# Mutating a nanobody against a Myxococcota ferredoxin domain

The starting design was a 117-residue nanobody (VHH) that sat against a helical face of a (2Fe-2S) ferredoxin domain-containing protein from Myxococcota, using all three CDRs and part of its framework. The structures and binding outcomes here are computational estimates, and none has been measured.

Target sequence: MPHRERYLFVCTNRRDEKDPRGSCAAKGSEDVVKGLKAALVARGAMKVVRACSSSCLDLCEEGIAIVQEPDHVAYANVTLADVEELADAVVAGTVVARLVAHPKASG

Starting nanobody: QVQLAESGGGLVQPGGSLRLSCSASGGIDDFFYSGWYRQAPGKQRELVASIFNLSGEITNYADSVKGRFTISRDNVEKRVYLEMNNLKPEDTAVYYCNAFLGNKAYWGQGTQVTVSS

Predicted starting complex, target first:
Amino acid sequence: MPHRERYLFVCTNRRDEKDPRGSCAAKGSEDVVKGLKAALVARGAMKVVRACSSSCLDLCEEGIAIVQEPDHVAYANVTLADVEELADAVVAGTVVARLVAHPKASG
Amino acid sequence: QVQLAESGGGLVQPGGSLRLSCSASGGIDDFFYSGWYRQAPGKQRELVASIFNLSGEITNYADSVKGRFTISRDNVEKRVYLEMNNLKPEDTAVYYCNAFLGNKAYWGQGTQVTVSS
């Protein structure tokens, strides 16, 4: 059983710099984890919300990816500039619609 | 021990300006996140502005202050500033600065800003 009501799983997977697929760590996702932790701590939200590093979420080609659980929300193209807005939304139980990743059509 | 001190608050007329300063002492080695928060009587503490200094400098502002307030930092002297212009009565609050270290937020004791005719 998780200790928190919500989790933000930030992809910090790192591939070799020559890998054409790229990686979230190469795009600065470790700074996003740091920023989210700072923003959540400042809001006093650590007992309710946790920001965690995660392995690849299979979204690395769409910029930095975050999965928010249990809400089943995936974000893509996240930068450090989005951190305060994400922190507000997760504490309020809402989503940042402009960052929500849209699944490709399945076959 | 981490110690933060705010200064620059006071009483000012509507439309006036103030510059808040926050100094940090006590062994802050990684000064990557700083912010200004405020709390008006009977309200929850809210973010006014924040600054991240990681792989680049990123600033954020509450909608209510955007265009009127500016956050900046001095990495050498470990200071954070909040320049407040075109102040309004609704900006009346105690303003707190913070720093983040060791998975904890550290706060100053606050400085009062009062905007009244």

Residues are numbered sequentially along each chain, not by an antibody scheme. The binder's F32, Y33 and F100 gathered around target A38, while its Y37 and W107 covered target A42. In CDR2, F52, L54 and I58 converged on target L80. Binder Y33 and S50 both hydrogen-bonded to target E84, and binder S55 to target D31.

Each variant was made from, and compared with, the best design so far, which I call the reference.

## I58->D

For the I58->D variant, we'd expect binding to be much weaker than the starting design's. In CDR2, I58 had rested on target L80 and A81, and with aspartate the model could not place the binder reliably. A carboxylate gives up water at a high cost, and those nonpolar side chains probably offered nothing in return.

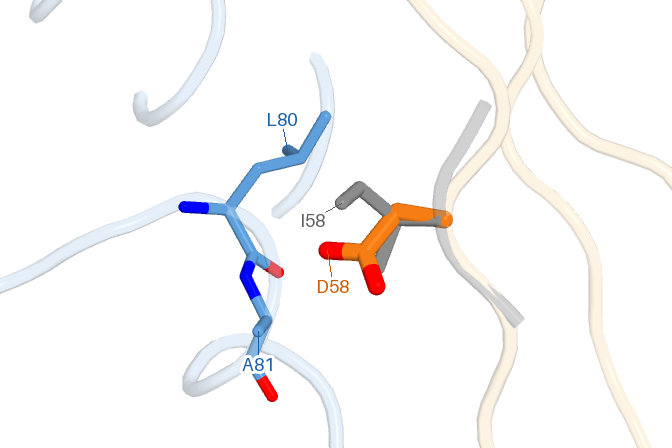
I58->D near target L80 and A81, overlaid on the reference pose, with the old side chain gray, the new one orange and target residues blue. Only one of the repeated predictions is pictured each time, with dashes for its possible hydrogen bonds; the text goes by what most predictions agree on, which may be fewer bonds.

## N103->Y

Binding with N103->Y was predicted to worsen. This CDR3 asparagine had only grazed target K37 and V41. The tyrosine found no consistent partner, and binder F100 lost its contact with target K37. The larger ring apparently added no useful surface, though such small changes only partly explain the decline.

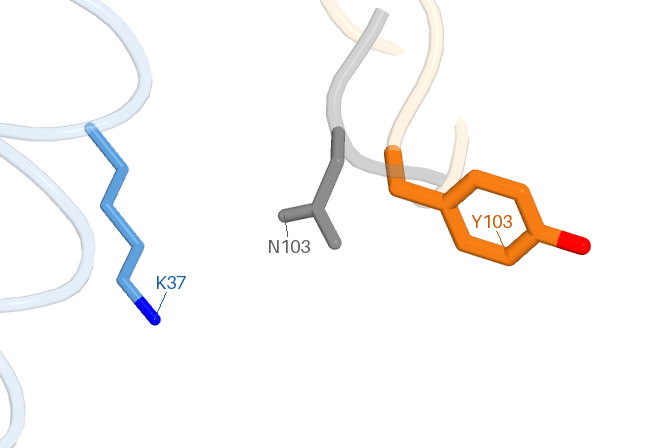
N103->Y, shown with target K37.

## Y33->F and S50->V

Y33->F with S50->V likely made the nanobody a far looser binder than the reference. Y33 in CDR1 had lain against target A38 and shared target E84 with S50 in CDR2. The variant lacked both hydroxyls and had no dependable pose. The glutamate may have been left covered but without its donors, although the two mutations cannot be judged separately.

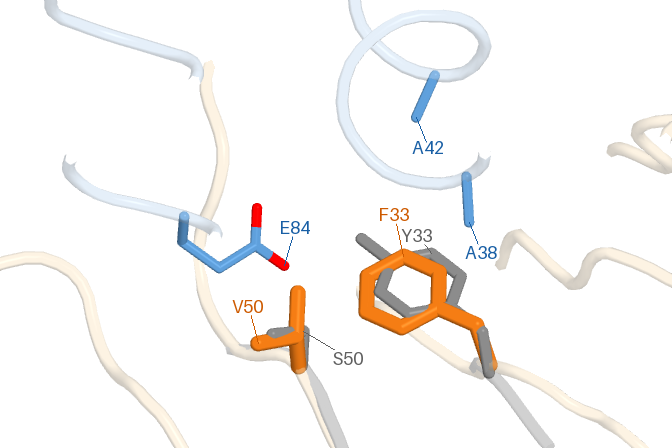
Y33->F and S50->V on the reference pose, with target A38, A42 and E84.

## S50->Y

Against the reference, S50->Y was predicted to leave a much poorer binder. Serine had hydrogen-bonded to target E84, whereas the tyrosine variant did not settle on the target. Tyrosine keeps a hydroxyl but holds it much farther from the backbone, on a ring that probably did not fit.

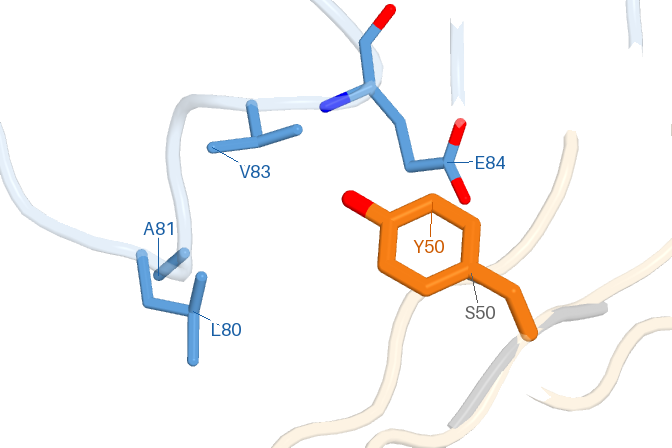
S50->Y superposed on the reference pose beside target L80, A81, V83 and E84.

## S50->N

With the S50->N mutation, predicted binding was sharply diminished. Asparagine is only modestly larger than serine and can also donate a hydrogen bond, yet no convincing complex emerged. I infer that the bond to target E84 depended on serine's size and reach as well as its polarity.

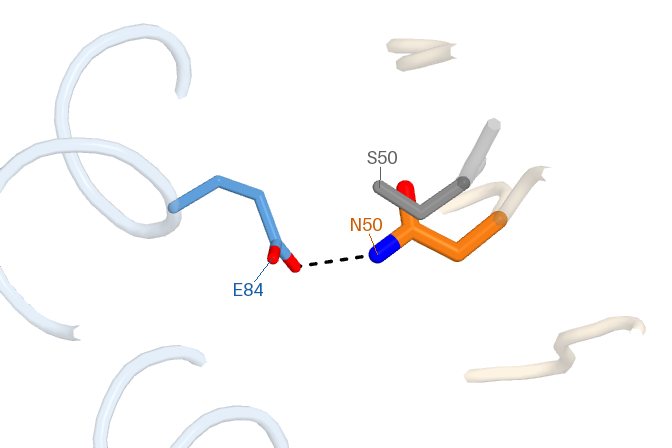
S50->N next to target E84.

## F52->V and L54->R

Once F52->V and L54->R were introduced, the nanobody became a far weaker binder in the prediction. F52 had spanned target G35, L80, V83 and E84, and L54 had leaned on target D31 and L80. The variant's placement was uncertain. Valine cannot cover what a phenyl ring does, and arginine put a charge near a leucine, so either could have been responsible.

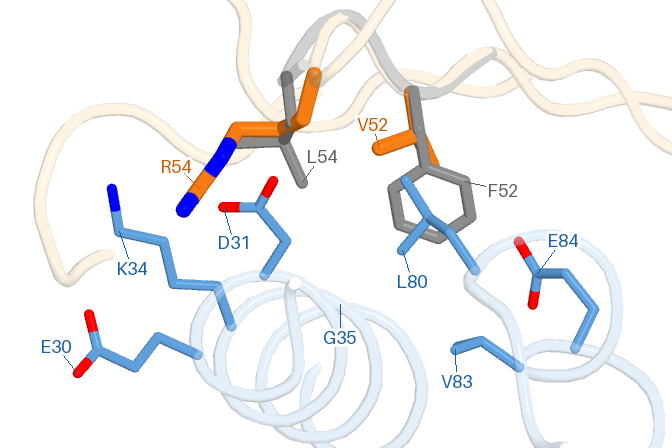
F52->V and L54->R on the reference pose, among target E30, D31, K34, G35, L80, V83 and E84.

## S50->H and L54->Y

For the variant with S50->H and L54->Y, we'd expect much weaker binding than the reference's. Rings replaced both the serine bonded to target E84 and the leucine over target D31 and L80, and no reliable pose remained. Crowding at binder position 50 would fit the earlier results, so this said little about tyrosine at 54.

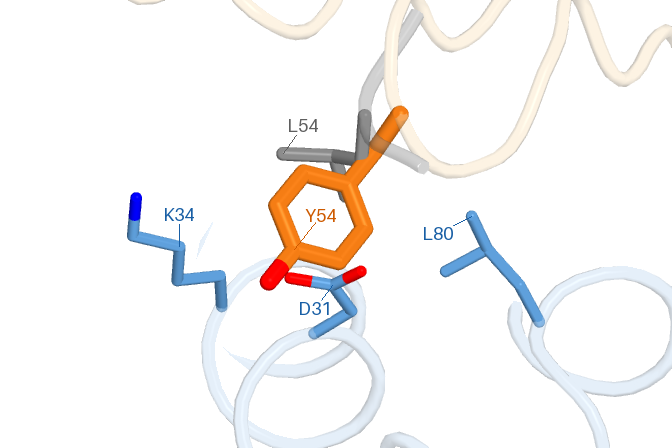
L54->Y on the reference pose, near target D31, K34 and L80.

## Y33->T

Computed binding with Y33->T worsened greatly. The tyrosine had laid its ring on target A38 while hydrogen-bonding to target E84, and the threonine variant could not be positioned with confidence. Threonine has a hydroxyl too, but is presumably too short to do either job.

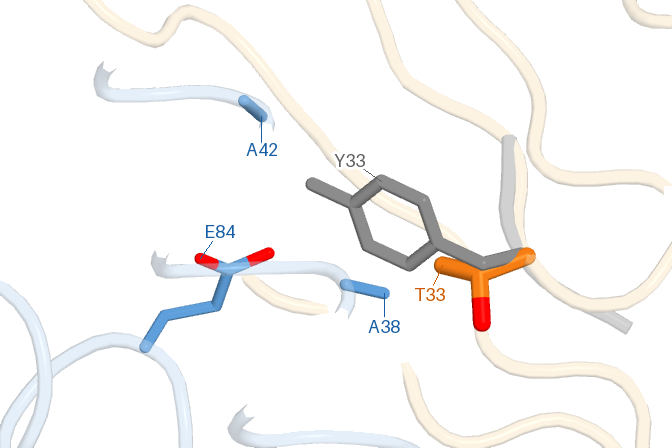
Y33->T overlaid on the reference pose, with target A38, A42 and E84.

## I58->V and N98->L

I58->V with N98->L likely made the nanobody a tighter binder than the reference. V58 kept the isoleucine's contacts with target L80 and A81. In CDR3, N98 had only brushed target A42, whereas L98 packed against it. Elsewhere, binder L54 gained a contact with target K34 and binder F100 lost the one with target K37.

Leucine suits an alanine methyl group better than a polar amide does, which is a plausible explanation, but the pair did not isolate it. Both mutations were carried forward as the new reference.

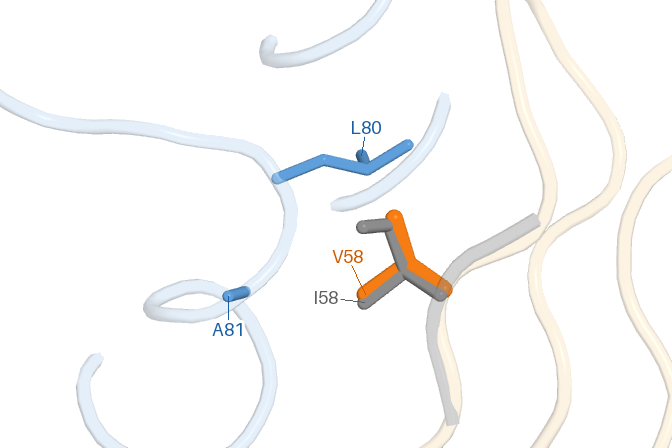
I58->V beside target L80 and A81.

## Y33->G and F52->M

Against the new reference, Y33->G with F52->M was predicted to leave a far poorer binder. Y33 had contacted target A38 and E84, and F52 the stretch from target G35 across to L80, V83 and E84. Without these rings there was no credible pose. Glycine offers neither packing surface nor a hydroxyl, which could have masked whatever methionine did.

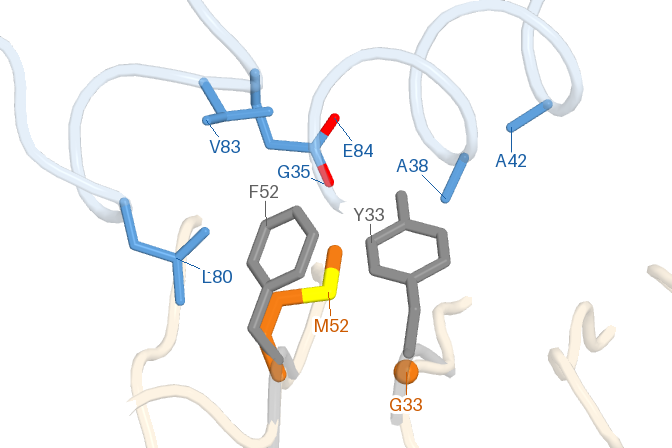
Y33->G and F52->M on the reference pose, with target G35, A38, A42, L80, V83 and E84.

## S55->G and A105->S

With S55->G and A105->S, expected binding was greatly diminished. S55 in CDR2 had held target D31 through both side-chain and backbone hydrogen bonds, while A105 in CDR3 just reached target V41. The variant's pose was unresolved. I suspect the lost hydroxyl and a more flexible CDR2, but A105->S may have contributed.

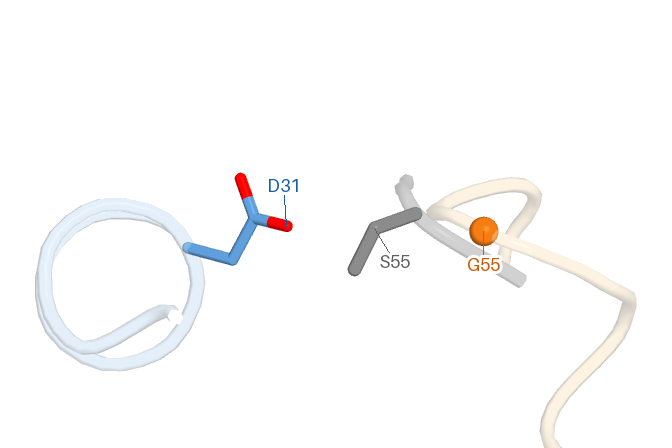
S55->G superposed on the reference pose next to target D31.

## F32->L and S55->N

Once F32->L and S55->N were in place, the nanobody was modelled as a much weaker binder. F32 in CDR1 had covered target K34 and A38, and S55 had bonded to target D31. No trustworthy arrangement replaced them. Leucine lacks the ring's flat face and asparagine shifts the donor outward, so even these mild changes may have spoiled the fit, separately or together.

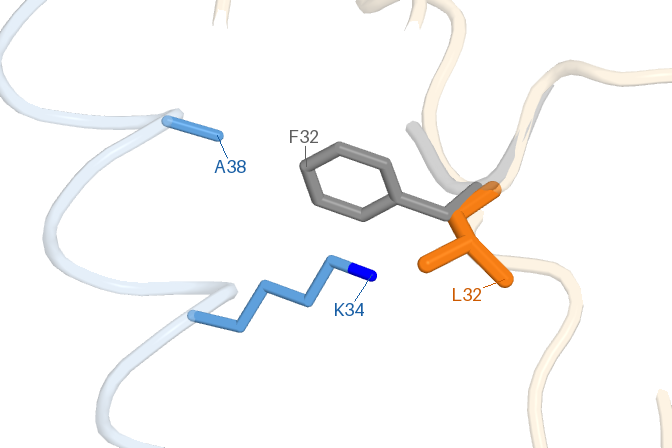
F32->L on the reference pose, with target K34 and A38.

## S50->Q and L98->E

For the variant carrying S50->Q and L98->E, we'd expect binding far below the reference's. The model could not say reliably where it sat. Glutamine lengthened the binder's short donor to target E84, and glutamate put a charge where leucine had met target A42. Both looked unfavorable, but their effects could not be separated.

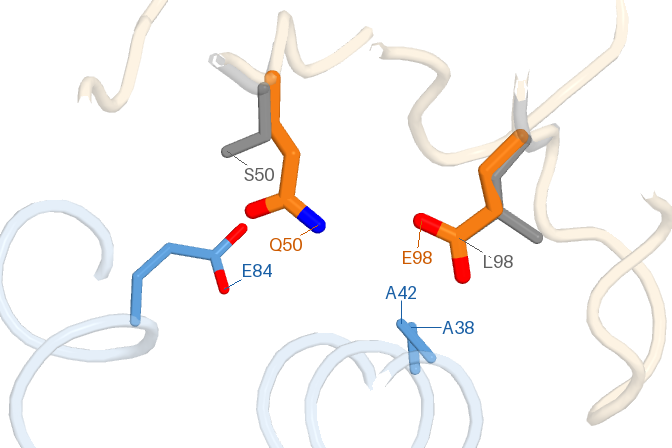
S50->Q and L98->E overlaid on the reference pose, near target A38, A42 and E84.

## S50->R

Binding with S50->R was computed to worsen severely. Arginine might seem a natural partner for target E84, but the serine's hydrogen bond gave way to no dependable pose at all. Every replacement tried at binder position 50 was larger than serine, so limited room probably outweighed charge complementarity.

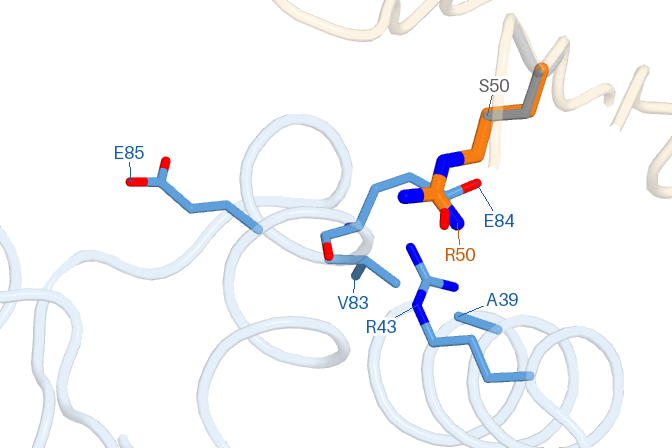
S50->R on the reference pose, among target A39, R43, V83, E84 and E85.

## Y33->G and L98->I

Y33->G with L98->I likely made a far looser binder than the reference. Glycine again removed the ring on target A38 and the bond to target E84, and the binder's position was again uncertain. That loss may have sufficed, leaving open whether isoleucine could replace leucine against target A42.

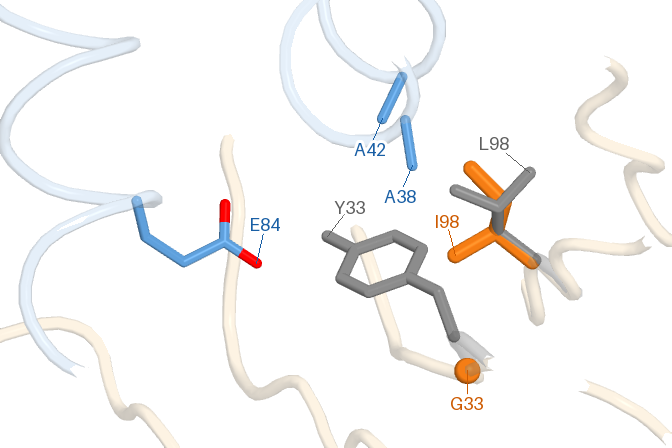
Y33->G and L98->I superposed on the reference pose, with target A38, A42 and E84.

## F100->Y

Against the reference, F100->Y was predicted to give a better binder. The CDR3 ring stayed on target A38 and V41, and the new hydroxyl had no hydrogen bond to the target. The changes lay elsewhere: binder Y33 gained packing on target A39, framework Y37 gained a hydrogen bond to target R43, and binder L54 left target K34.

The tyrosine may have subtly reseated the nanobody, though its own contacts do not show how. This variant became the reference.

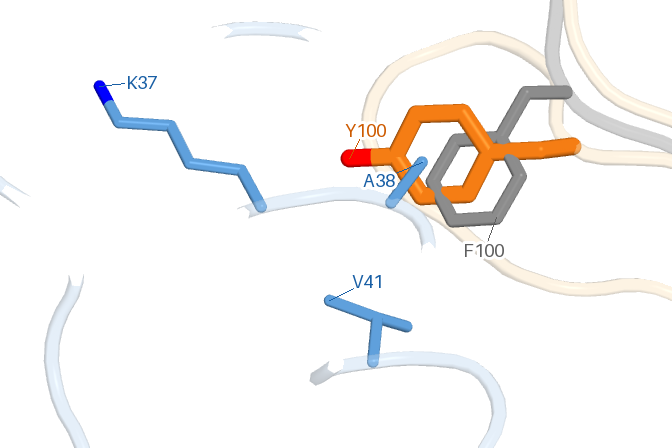
F100->Y alongside target K37, A38 and V41.

## L98->N and N103->D

With L98->N and N103->D, predicted binding was diminished. The restored asparagine only skimmed target A42, and D103, like N103, hardly met target V41. Binder Y100 gained a contact with target K37, but binder Y33 lost target A39 and binder Y37 lost its bond to target R43. This again fitted a preference for leucine at 98, although the added charge at 103 could share the blame.

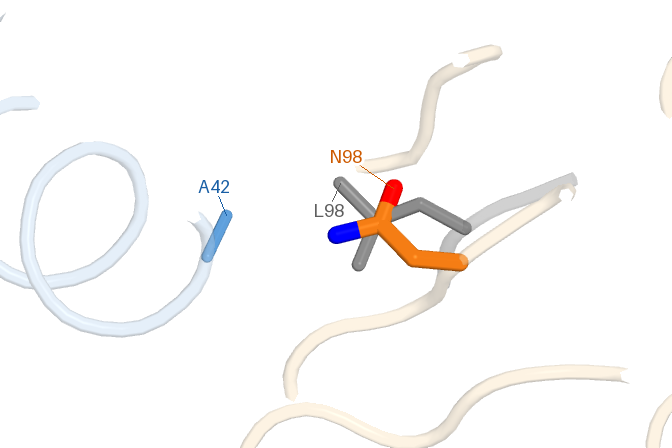
L98->N next to target A42.

## The resulting design

The best design overall carried I58->V, N98->L and F100->Y. It was predicted to bind far better than the starting nanobody, with moderate confidence in the modelled interface.

Final nanobody: QVQLAESGGGLVQPGGSLRLSCSASGGIDDFFYSGWYRQAPGKQRELVASIFNLSGEVTNYADSVKGRFTISRDNVEKRVYLEMNNLKPEDTAVYYCLAYLGNKAYWGQGTQVTVSS

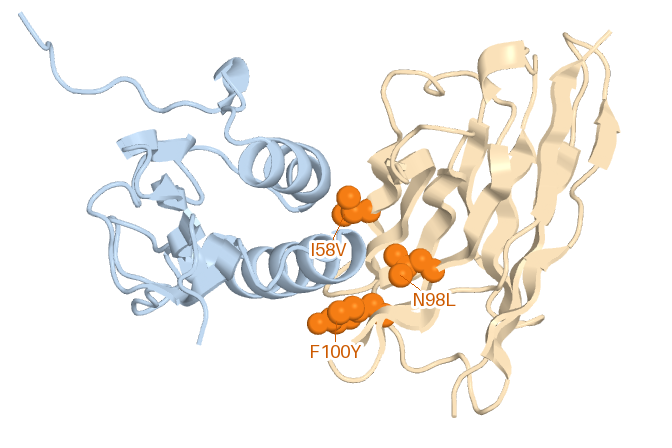
The whole final complex, with the target pale blue, the binder pale orange and the side chains that differ from the start as orange spheres.

## What this target wants from a binder

The predictions favored short or precisely placed hydroxyls at the target's acidic residues. Target E84 was held by binder Y33 and S50, and the clearest lesson was to keep tyrosine at 33 and serine at 50. Binder S55 played a similar part at target D31, though it was only changed alongside other residues.

Around those bonds, the favored design covered the target's small helix residues with large nonpolar surfaces. Binder F32, Y33 and Y100 met target A38, with tyrosine preferred to phenylalanine at 100. Binder L98, Y37 and W107 covered target A42, and Y37 also reached target R43. Binder F52, L54 and V58 enclosed target L80, with valine or isoleucine both fitting at 58. Support for the particular residues at 32, 52, 54 and 98 came only from paired mutations.

The predictions argued against enlarging binder position 50, even with a complementary charge, and against shrinking Y33, putting aspartate at 58 or adding a ring at the peripheral position 103.